# Side-chain recognition between a nanobody and 7,8-dihydroneopterin aldolase

The target is 7,8-dihydroneopterin aldolase from Hyphomicrobiales, an enzyme of folate biosynthesis. The site is largely helical, with exposed hydrophobic side chains among polar and charged ones.

Target sequence: MIVTRRTIVVRNLEISLSIGIHPHEKAAPQRFLVSVELELDTGPAGASDSIRSTVDYDAICDFIRGLQNEPHIQLQETVAQRVLEFVLSIPGVAAATVETRKPDVFDDCEYVGVTITALKS

Starting nanobody: QVQLQESGGGLVQPGGSLRLSCAASGSISSFSLMGWYRQPPGKQREWVATITSGGRTYYADSVKGRFAISRDNAKNTVYLQMNDLKPEDTAVYYCNAQRGIDSSWGQGTQVTVSS

Folding the sequences together gives this model.
Amino acid sequence: MIVTRRTIVVRNLEISLSIGIHPHEKAAPQRFLVSVELELDTGPAGASDSIRSTVDYDAICDFIRGLQNEPHIQLQETVAQRVLEFVLSIPGVAAATVETRKPDVFDDCEYVGVTITALKS
Amino acid sequence: QVQLQESGGGLVQPGGSLRLSCAASGSISSFSLMGWYRQPPGKQREWVATITSGGRTYYADSVKGRFAISRDNAKNTVYLQMNDLKPEDTAVYYCNAQRGIDSSWGQGTQVTVSS
Repeated sequence: MIVTRRTIVVRNLEISLSIGIHPHEKAAPQRFLVSVELELDTGPAGASDSIRSTVDYDAICDFIRGLQNEPHIQLQETVAQRVLEFVLSIPGVAAATVETRKPDVFDDCEYVGVTITALKS
Repeated sequence: QVQLQESGGGLVQPGGSLRLSCAASGSISSFSLMGWYRQPPGKQREWVATITSGGRTYYADSVKGRFAISRDNAKNTVYLQMNDLKPEDTAVYYCNAQRGIDSSWGQGTQVTVSS
């Protein structure tokens, strides 16, 4: 067996976030969803079965939850870029995609969001 | 609720070093993340470094290799050793502690790197 791709996924972590450029968004936090997909460096299959040498997704989730207590953020891109910078700093992560969603903006739209994919430099 | 107080900021020349301290009013051992953020003049706050309860450390690319985060649970203090300082490191530096939905921020300490 040859493994060609390995990913870790955090899908739609919900937070209550102070975000947006409109007056009603500045007045109160809103539901906000963050997803992260991490592409890991490929290595020999079964070379290590150690959770201590792998990605700490608890830390990723707590980093995202921490956004709730920051001063008001204007743009979804700001959130996505900050989460990308954190996750790409993790050893063993080769690339990441961050998606943000504002699900409550329009009645006839599931969400308005941003998706940014980046490689570790 | 834990209160955080930063200290150790100041004026330093390029290439110099500073050590920031973040003293907590209570135990820091229960916080899953402790970290440093900075806000440069006229810019938004940006992430600098994080240390987990298990001792793993993470750094922004702009500071990797120059800054080191550490903690002393017995003293309830987190440190940021800043070496090879550059003018772009000029900012107010904030300490953060995170435990699930509970978050604490310090008031900040000014670091100015100027010749």

All structures and binding changes described here are predictions of a computational model, not experimental observations. Residues are numbered sequentially along each chain, without an antibody numbering scheme.

At the start, binder L33 and W47 rest against target F63, while binder W47, T50 and Y58 gather around target F86. Binder S32 hydrogen-bonds to target D62, and binder W105 to the backbone of target N69. Each trial alters the reference, the best nanobody so far, and changes carry forward only when they improve on it.

## Trial 1: Y59Q

Y59Q is computed to be unfavorable. Both tyrosine and glutamine at this CDR2 position only graze target S89, so the contacts do not explain the loss.

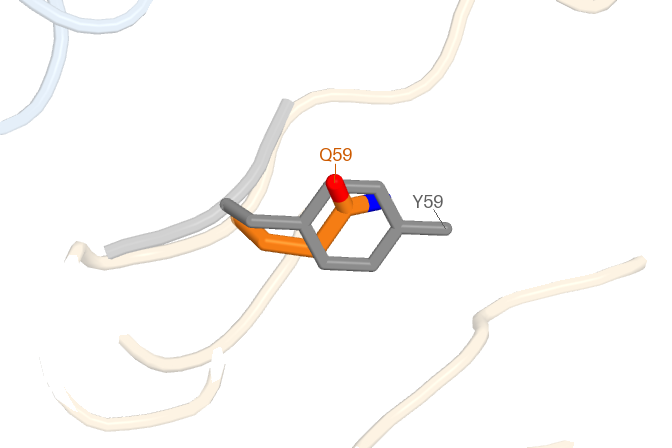
Y59Q is shown with the old side chain gray and the new one orange; target residues, blue in close-ups, are too distant to appear. In every panel, a dashed line is a polar contact in that particular model; the text counts only contacts that most of the models share.

## Trial 2: T52L

T52L gives a far poorer predicted binder. The CDR2 threonine lightly touches target D56 and A59, and with leucine the model finds no reliable binding arrangement. There may be too little room for a larger, wholly nonpolar group beside the aspartate.

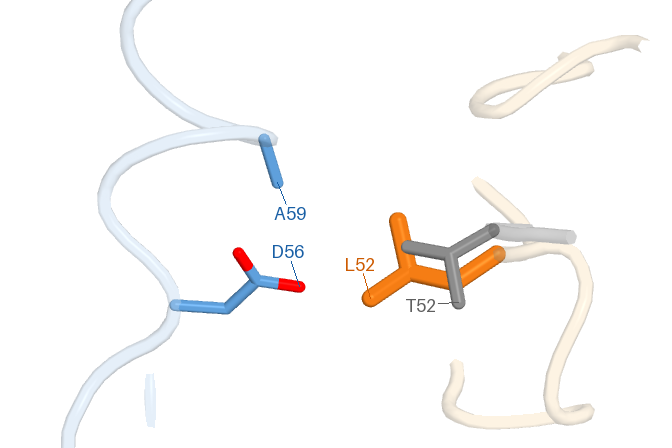
T52L is shown with target D56 and A59.

## Trial 3: L33Y/Y59F

L33Y/Y59F brings a large predicted loss. In the reference, L33 of CDR1 fits against target A59, D62 and F63, whereas binder Y59 is peripheral. The variant cannot be placed with confidence. Crowding by the new tyrosine is plausible, but the two changes are not separated.

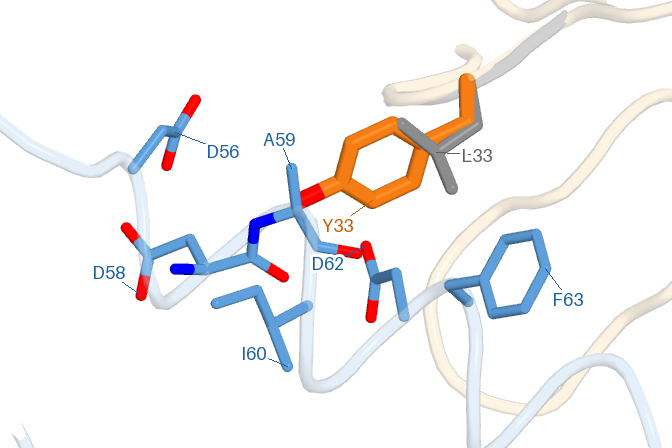
L33Y is laid onto the reference pose, among target residues including A59, D62 and F63.

## Trial 4: Y58L/S103Y

Y58L/S103Y is inferior by the score. Binder Y58 spans target F86, S89, I90 and P91, while leucine reaches only F86 and I90. In CDR3, the new tyrosine meets target N69 as serine does. Hydrogen bonds appear elsewhere, to target R82 and D62, but packing on target G66 and E70 disappears. Reduced surface coverage may be the cost, though neither change can be blamed alone.

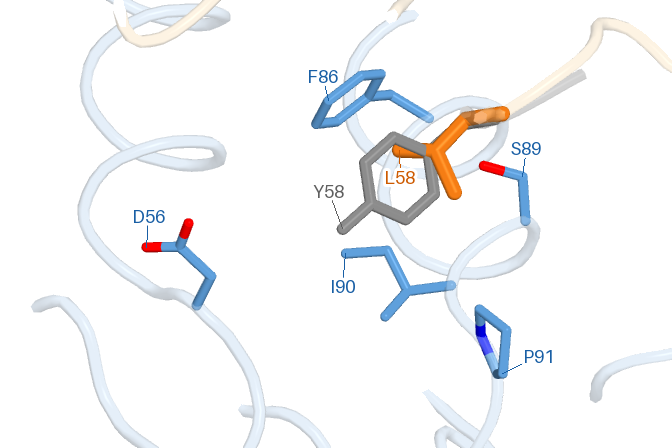
Y58L is shown with target D56, F86, S89, I90 and P91.

## Trial 5: Q98N/D102L

Q98N/D102L leaves predicted binding about the same, and the reference stands. Binder Q98 lies against target D62 and G66, which the shorter asparagine scarcely reaches. Neither residue at position 102 makes a steady contact. The glutamine's packing therefore seems dispensable.

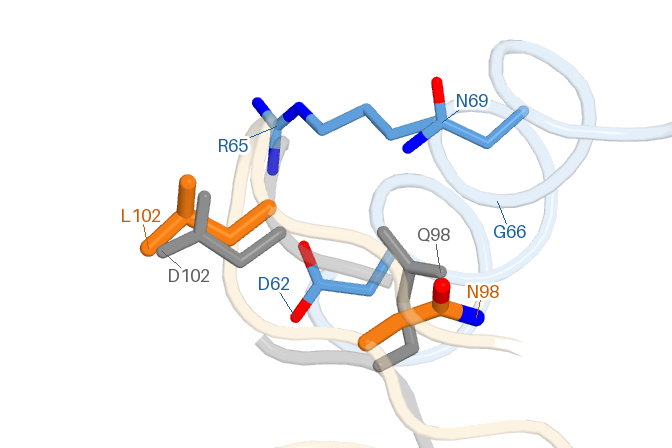
Q98N/D102L is shown with target D62, R65, G66 and N69.

## Trial 6: Y58R

With Y58R, the nanobody is much less likely to bind, by the model. No dependable pose remains. The tyrosine covers a mostly nonpolar patch around target F86, I90 and P91, which probably cannot repay the cost of stripping water from a charged group.

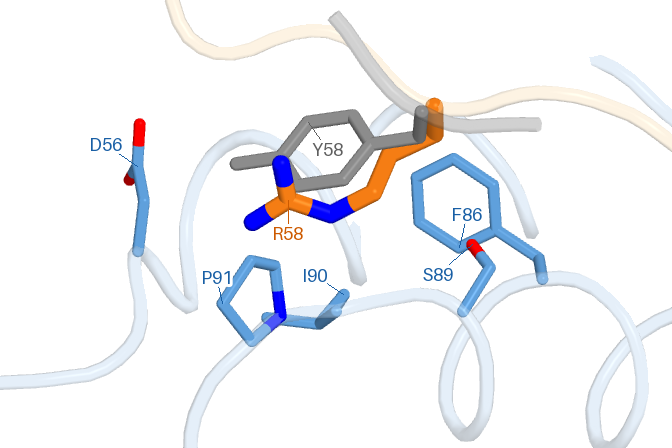
Y58R is shown with target D56, F86, S89, I90 and P91.

## Trial 7: L33W

L33W is computed to be strongly unfavorable. Leucine's fit against target A59, D62 and F63 gives way to an uncertain complex. Together with trial 3, this suggests a space that accepts an aliphatic side chain but is too tight for a large aromatic one.

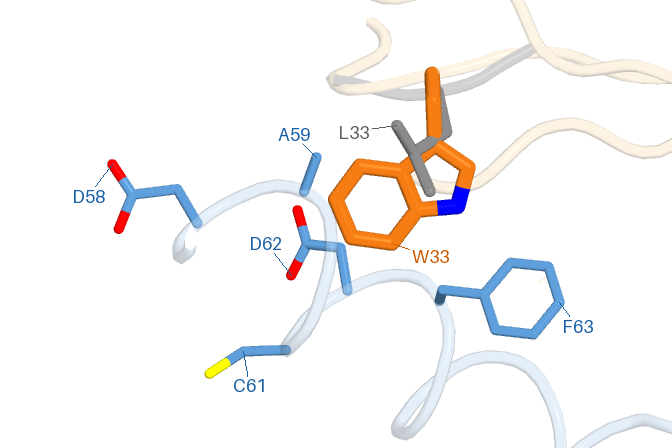
L33W is laid onto the reference pose, with target D58, A59, C61, D62 and F63.

## Trial 8: Q98R/S103T

Q98R/S103T is far inferior by the score. The original CDR3 residues touch target D62, G66 and N69, but the variant has no well-defined placement. Arginine could in principle pair with the aspartate, yet may be too long to fit. This trial alone cannot assign the loss.

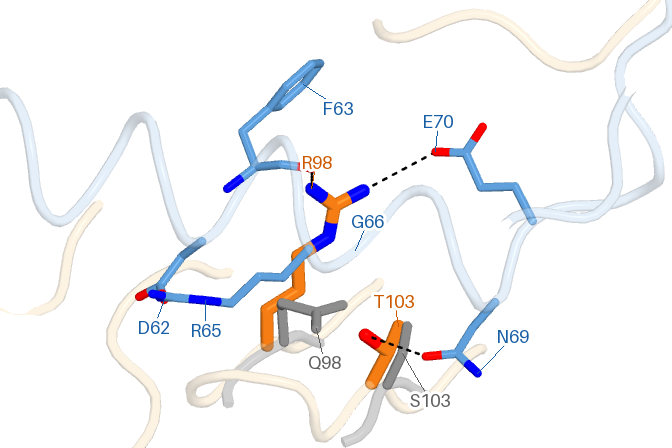
Q98R/S103T is shown among target residues including D62, R65, G66 and N69.

## Trial 9: R56W

R56W produces a large predicted loss. The CDR2 arginine skims the target from I51 to D56, and the tryptophan variant has no trustworthy pose. Such light contacts offer little explanation for so large an effect.

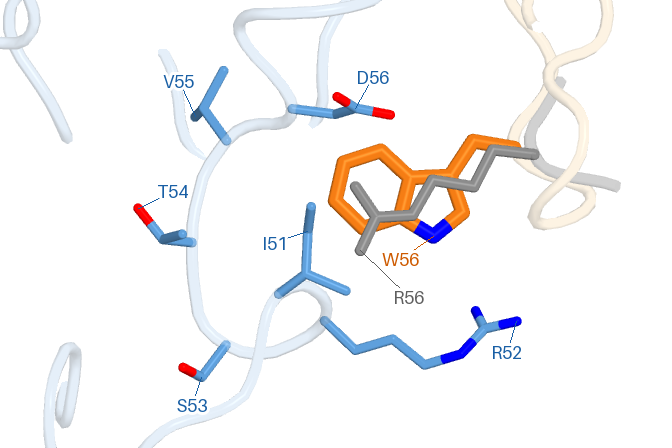
R56W is shown with target residues I51 through D56.

## Trial 10: I101H

I101H is computed to be favorable and enters the reference. The CDR3 isoleucine only brushes target Q68 and N69, whereas histidine lies against target R65 and hydrogen-bonds to Q68. The backbone of binder G100 also gains a hydrogen bond to target D62. A flat ring with polar atoms appears to suit this polar edge better than a branched hydrocarbon.

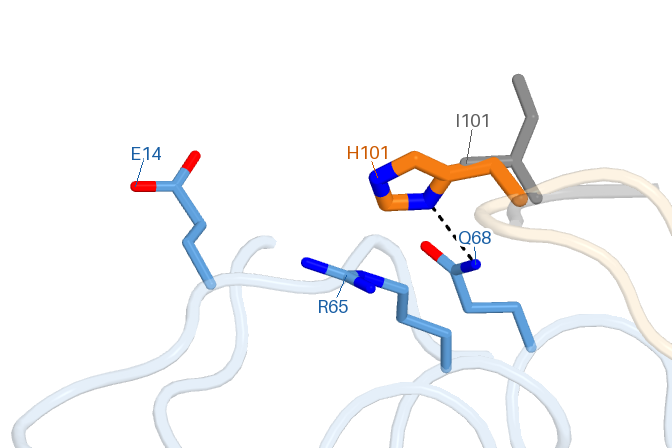
I101H is shown with target E14, R65 and Q68.

## Trial 11: Y58I

Y58I makes a poorer predicted binder. Isoleucine keeps contact with target F86, S89 and I90 but misses P91. The backbone of binder Y59 gains a hydrogen bond to target S89, while binder Q98 leaves target G66. Like leucine, isoleucine seems an incomplete substitute for the broad ring.

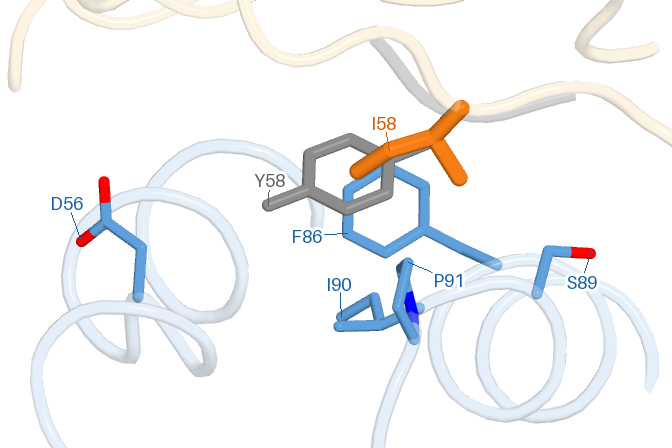
Y58I is shown with target D56, F86, S89, I90 and P91.

## Trial 12: T52S

T52S yields a predicted gain and joins I101H in the reference. Serine still grazes target D56 but no longer A59. Binder W105 recovers its hydrogen bond to the backbone of target N69, and binder Y58 gives up target S89 and P91. Removing a methyl group may let the nanobody settle more comfortably, consistent with the predicted loss for the larger leucine.

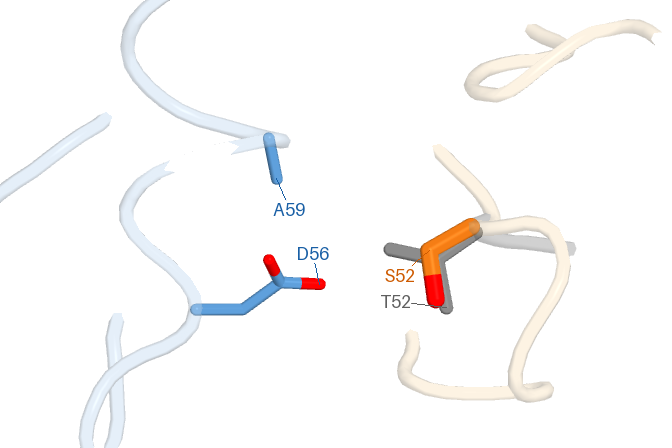
T52S is shown with target D56 and A59.

## Trial 13: Q98V/H101Y

The Q98V/H101Y variant is superior by the score and becomes the reference, retaining T52S. Valine keeps contact with target D62 but releases G66. Tyrosine, like histidine, rests on target R65, and the hydrogen bond to target Q68 now comes from its backbone.

Nearby, binder Q44 meets target T78, binder R45 meets target E70, and binder N96 hydrogen-bonds to the backbone of target G66. Several contacts with target N69 are lost, as is the bond from binder G100 to target D62. The benefit may lie in this wider rearrangement and belongs to the pair of changes.

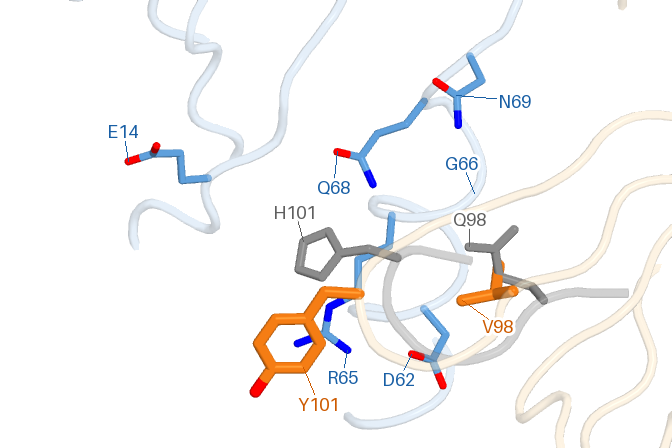
Q98V/H101Y is shown with target E14, D62, R65, G66, Q68 and N69.

## Trial 14: S32K/S103L

S32K/S103L makes binding much less likely, by the model. In CDR1, lysine trades serine's hydrogen bond to target D62 for a salt bridge with target D58. Leucine touches target G66, Q68 and N69 but lacks the hydrogen bonds that binder S103 makes to the latter two. The recently gained contacts of binder Q44, R45 and N96 also vanish. A new charge pair apparently cannot replace this network.

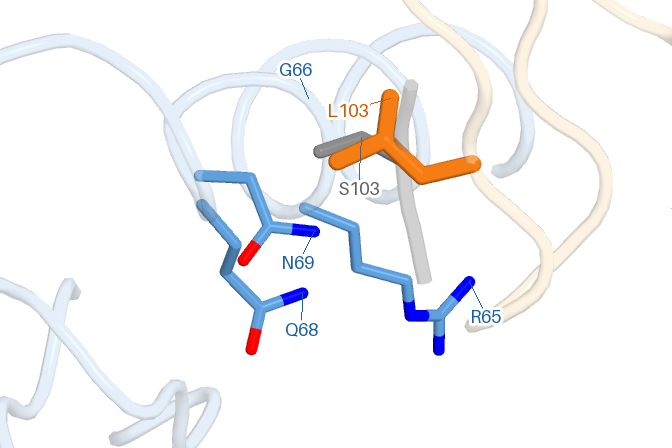
S103L is shown with target R65, G66, Q68 and N69.

## Trial 15: S103N

S103N is computed to be unfavorable. Asparagine still hydrogen-bonds to target Q68 and N69 but loses contact with G66, which binder V98 now touches. The contacts of binder Q44, R45 and N96 gained in trial 13 again disappear, suggesting that the longer side chain disturbs the surrounding fit.

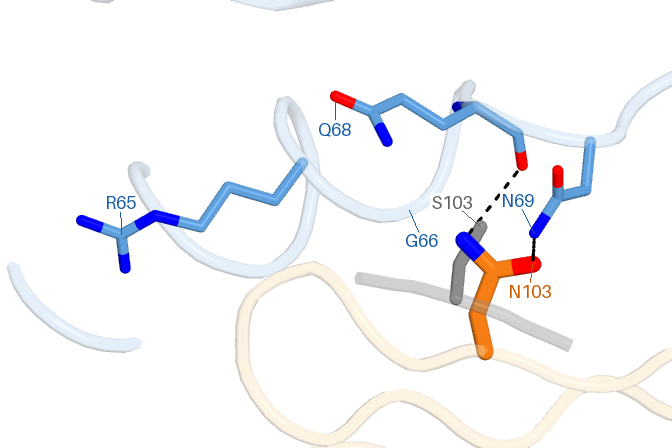
S103N is shown with target R65, G66, Q68 and N69.

## Trial 16: Y58K

Y58K results in a much poorer predicted binder. The reference tyrosine sits on target F86 and I90, and with lysine the model cannot settle on a complex. As with arginine, placing charge on a hydrophobic patch is the likely difficulty.

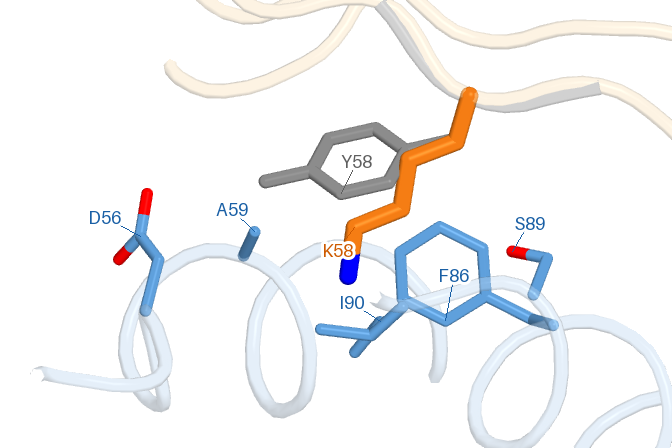
Y58K is laid onto the reference pose, with target D56, A59, F86, S89 and I90.

## Trial 17: S103T

S103T is computed to be roughly neutral and is not kept. Threonine preserves contact with target G66 and the bond to N69. It touches target Q68 and hydrogen-bonds to the backbone of R65 instead of Q68. Binder V98 gains target R65, while binder R45 loses target E70. This tolerance points toward Q98R as the problem in trial 8, although the reference there is different.

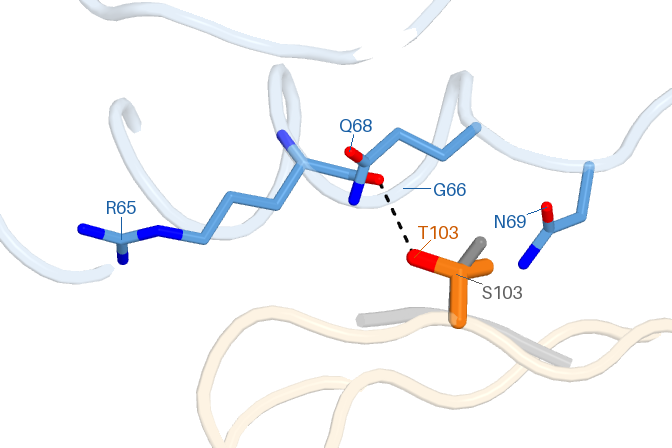
S103T is shown with target R65, G66, Q68 and N69.

## Trial 18: Y58W

Y58W causes a large predicted loss. Tyrosine's seat on target F86 and I90 is replaced by no convincing arrangement. Aromatic character alone seems insufficient, perhaps because the indole is too bulky.

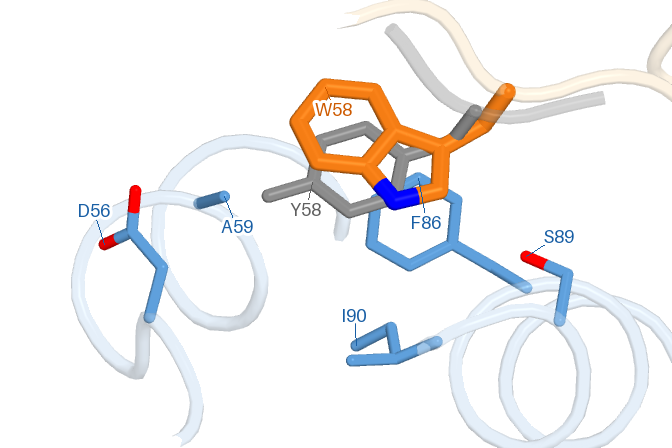
Y58W is shown with target D56, A59, F86, S89 and I90.

## What the target wants from a binder

The best design is the reference from trial 13, which carries T52S/Q98V/I101Y relative to the start. It is a far better predicted binder than the starting nanobody, and its interface is modelled with confidence.

Final nanobody: QVQLQESGGGLVQPGGSLRLSCAASGSISSFSLMGWYRQPPGKQREWVATISSGGRTYYADSVKGRFAISRDNAKNTVYLQMNDLKPEDTAVYYCNAVRGYDSSWGQGTQVTVSS

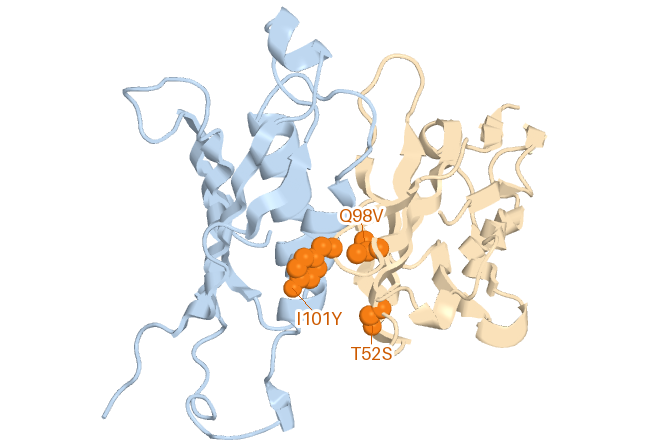
The final complex is shown with the target pale blue, the binder pale orange and the side chains of T52S/Q98V/I101Y as orange spheres.

The predictions favor a closely fitted cover over target F63, F86 and I90, supplied by binder L33, Y37, W47, T50 and Y58. Of these, only positions 33 and 58 are varied. Leucine is preferred to large rings at 33. Tyrosine is preferred at 58, where aliphatic replacements accompany predicted losses and positive charge or tryptophan brings much larger ones.

Along the polar stretch from target D62 to E70, the predictions favor hydrogen bonds, many to the target backbone, from binder S32, N96, Y101, D102, S103 and W105. A ring at binder position 101 suits target R65, with tyrosine alongside a compact V98 the best combination tried. Position 103 is best served by a small hydroxyl side chain, serine or threonine.

At the margins, the model favors a small serine at binder position 52 and the retention of R56 and Y59. Added bulk at 52 or 56 is best avoided, even though these residues make little direct contact with the target.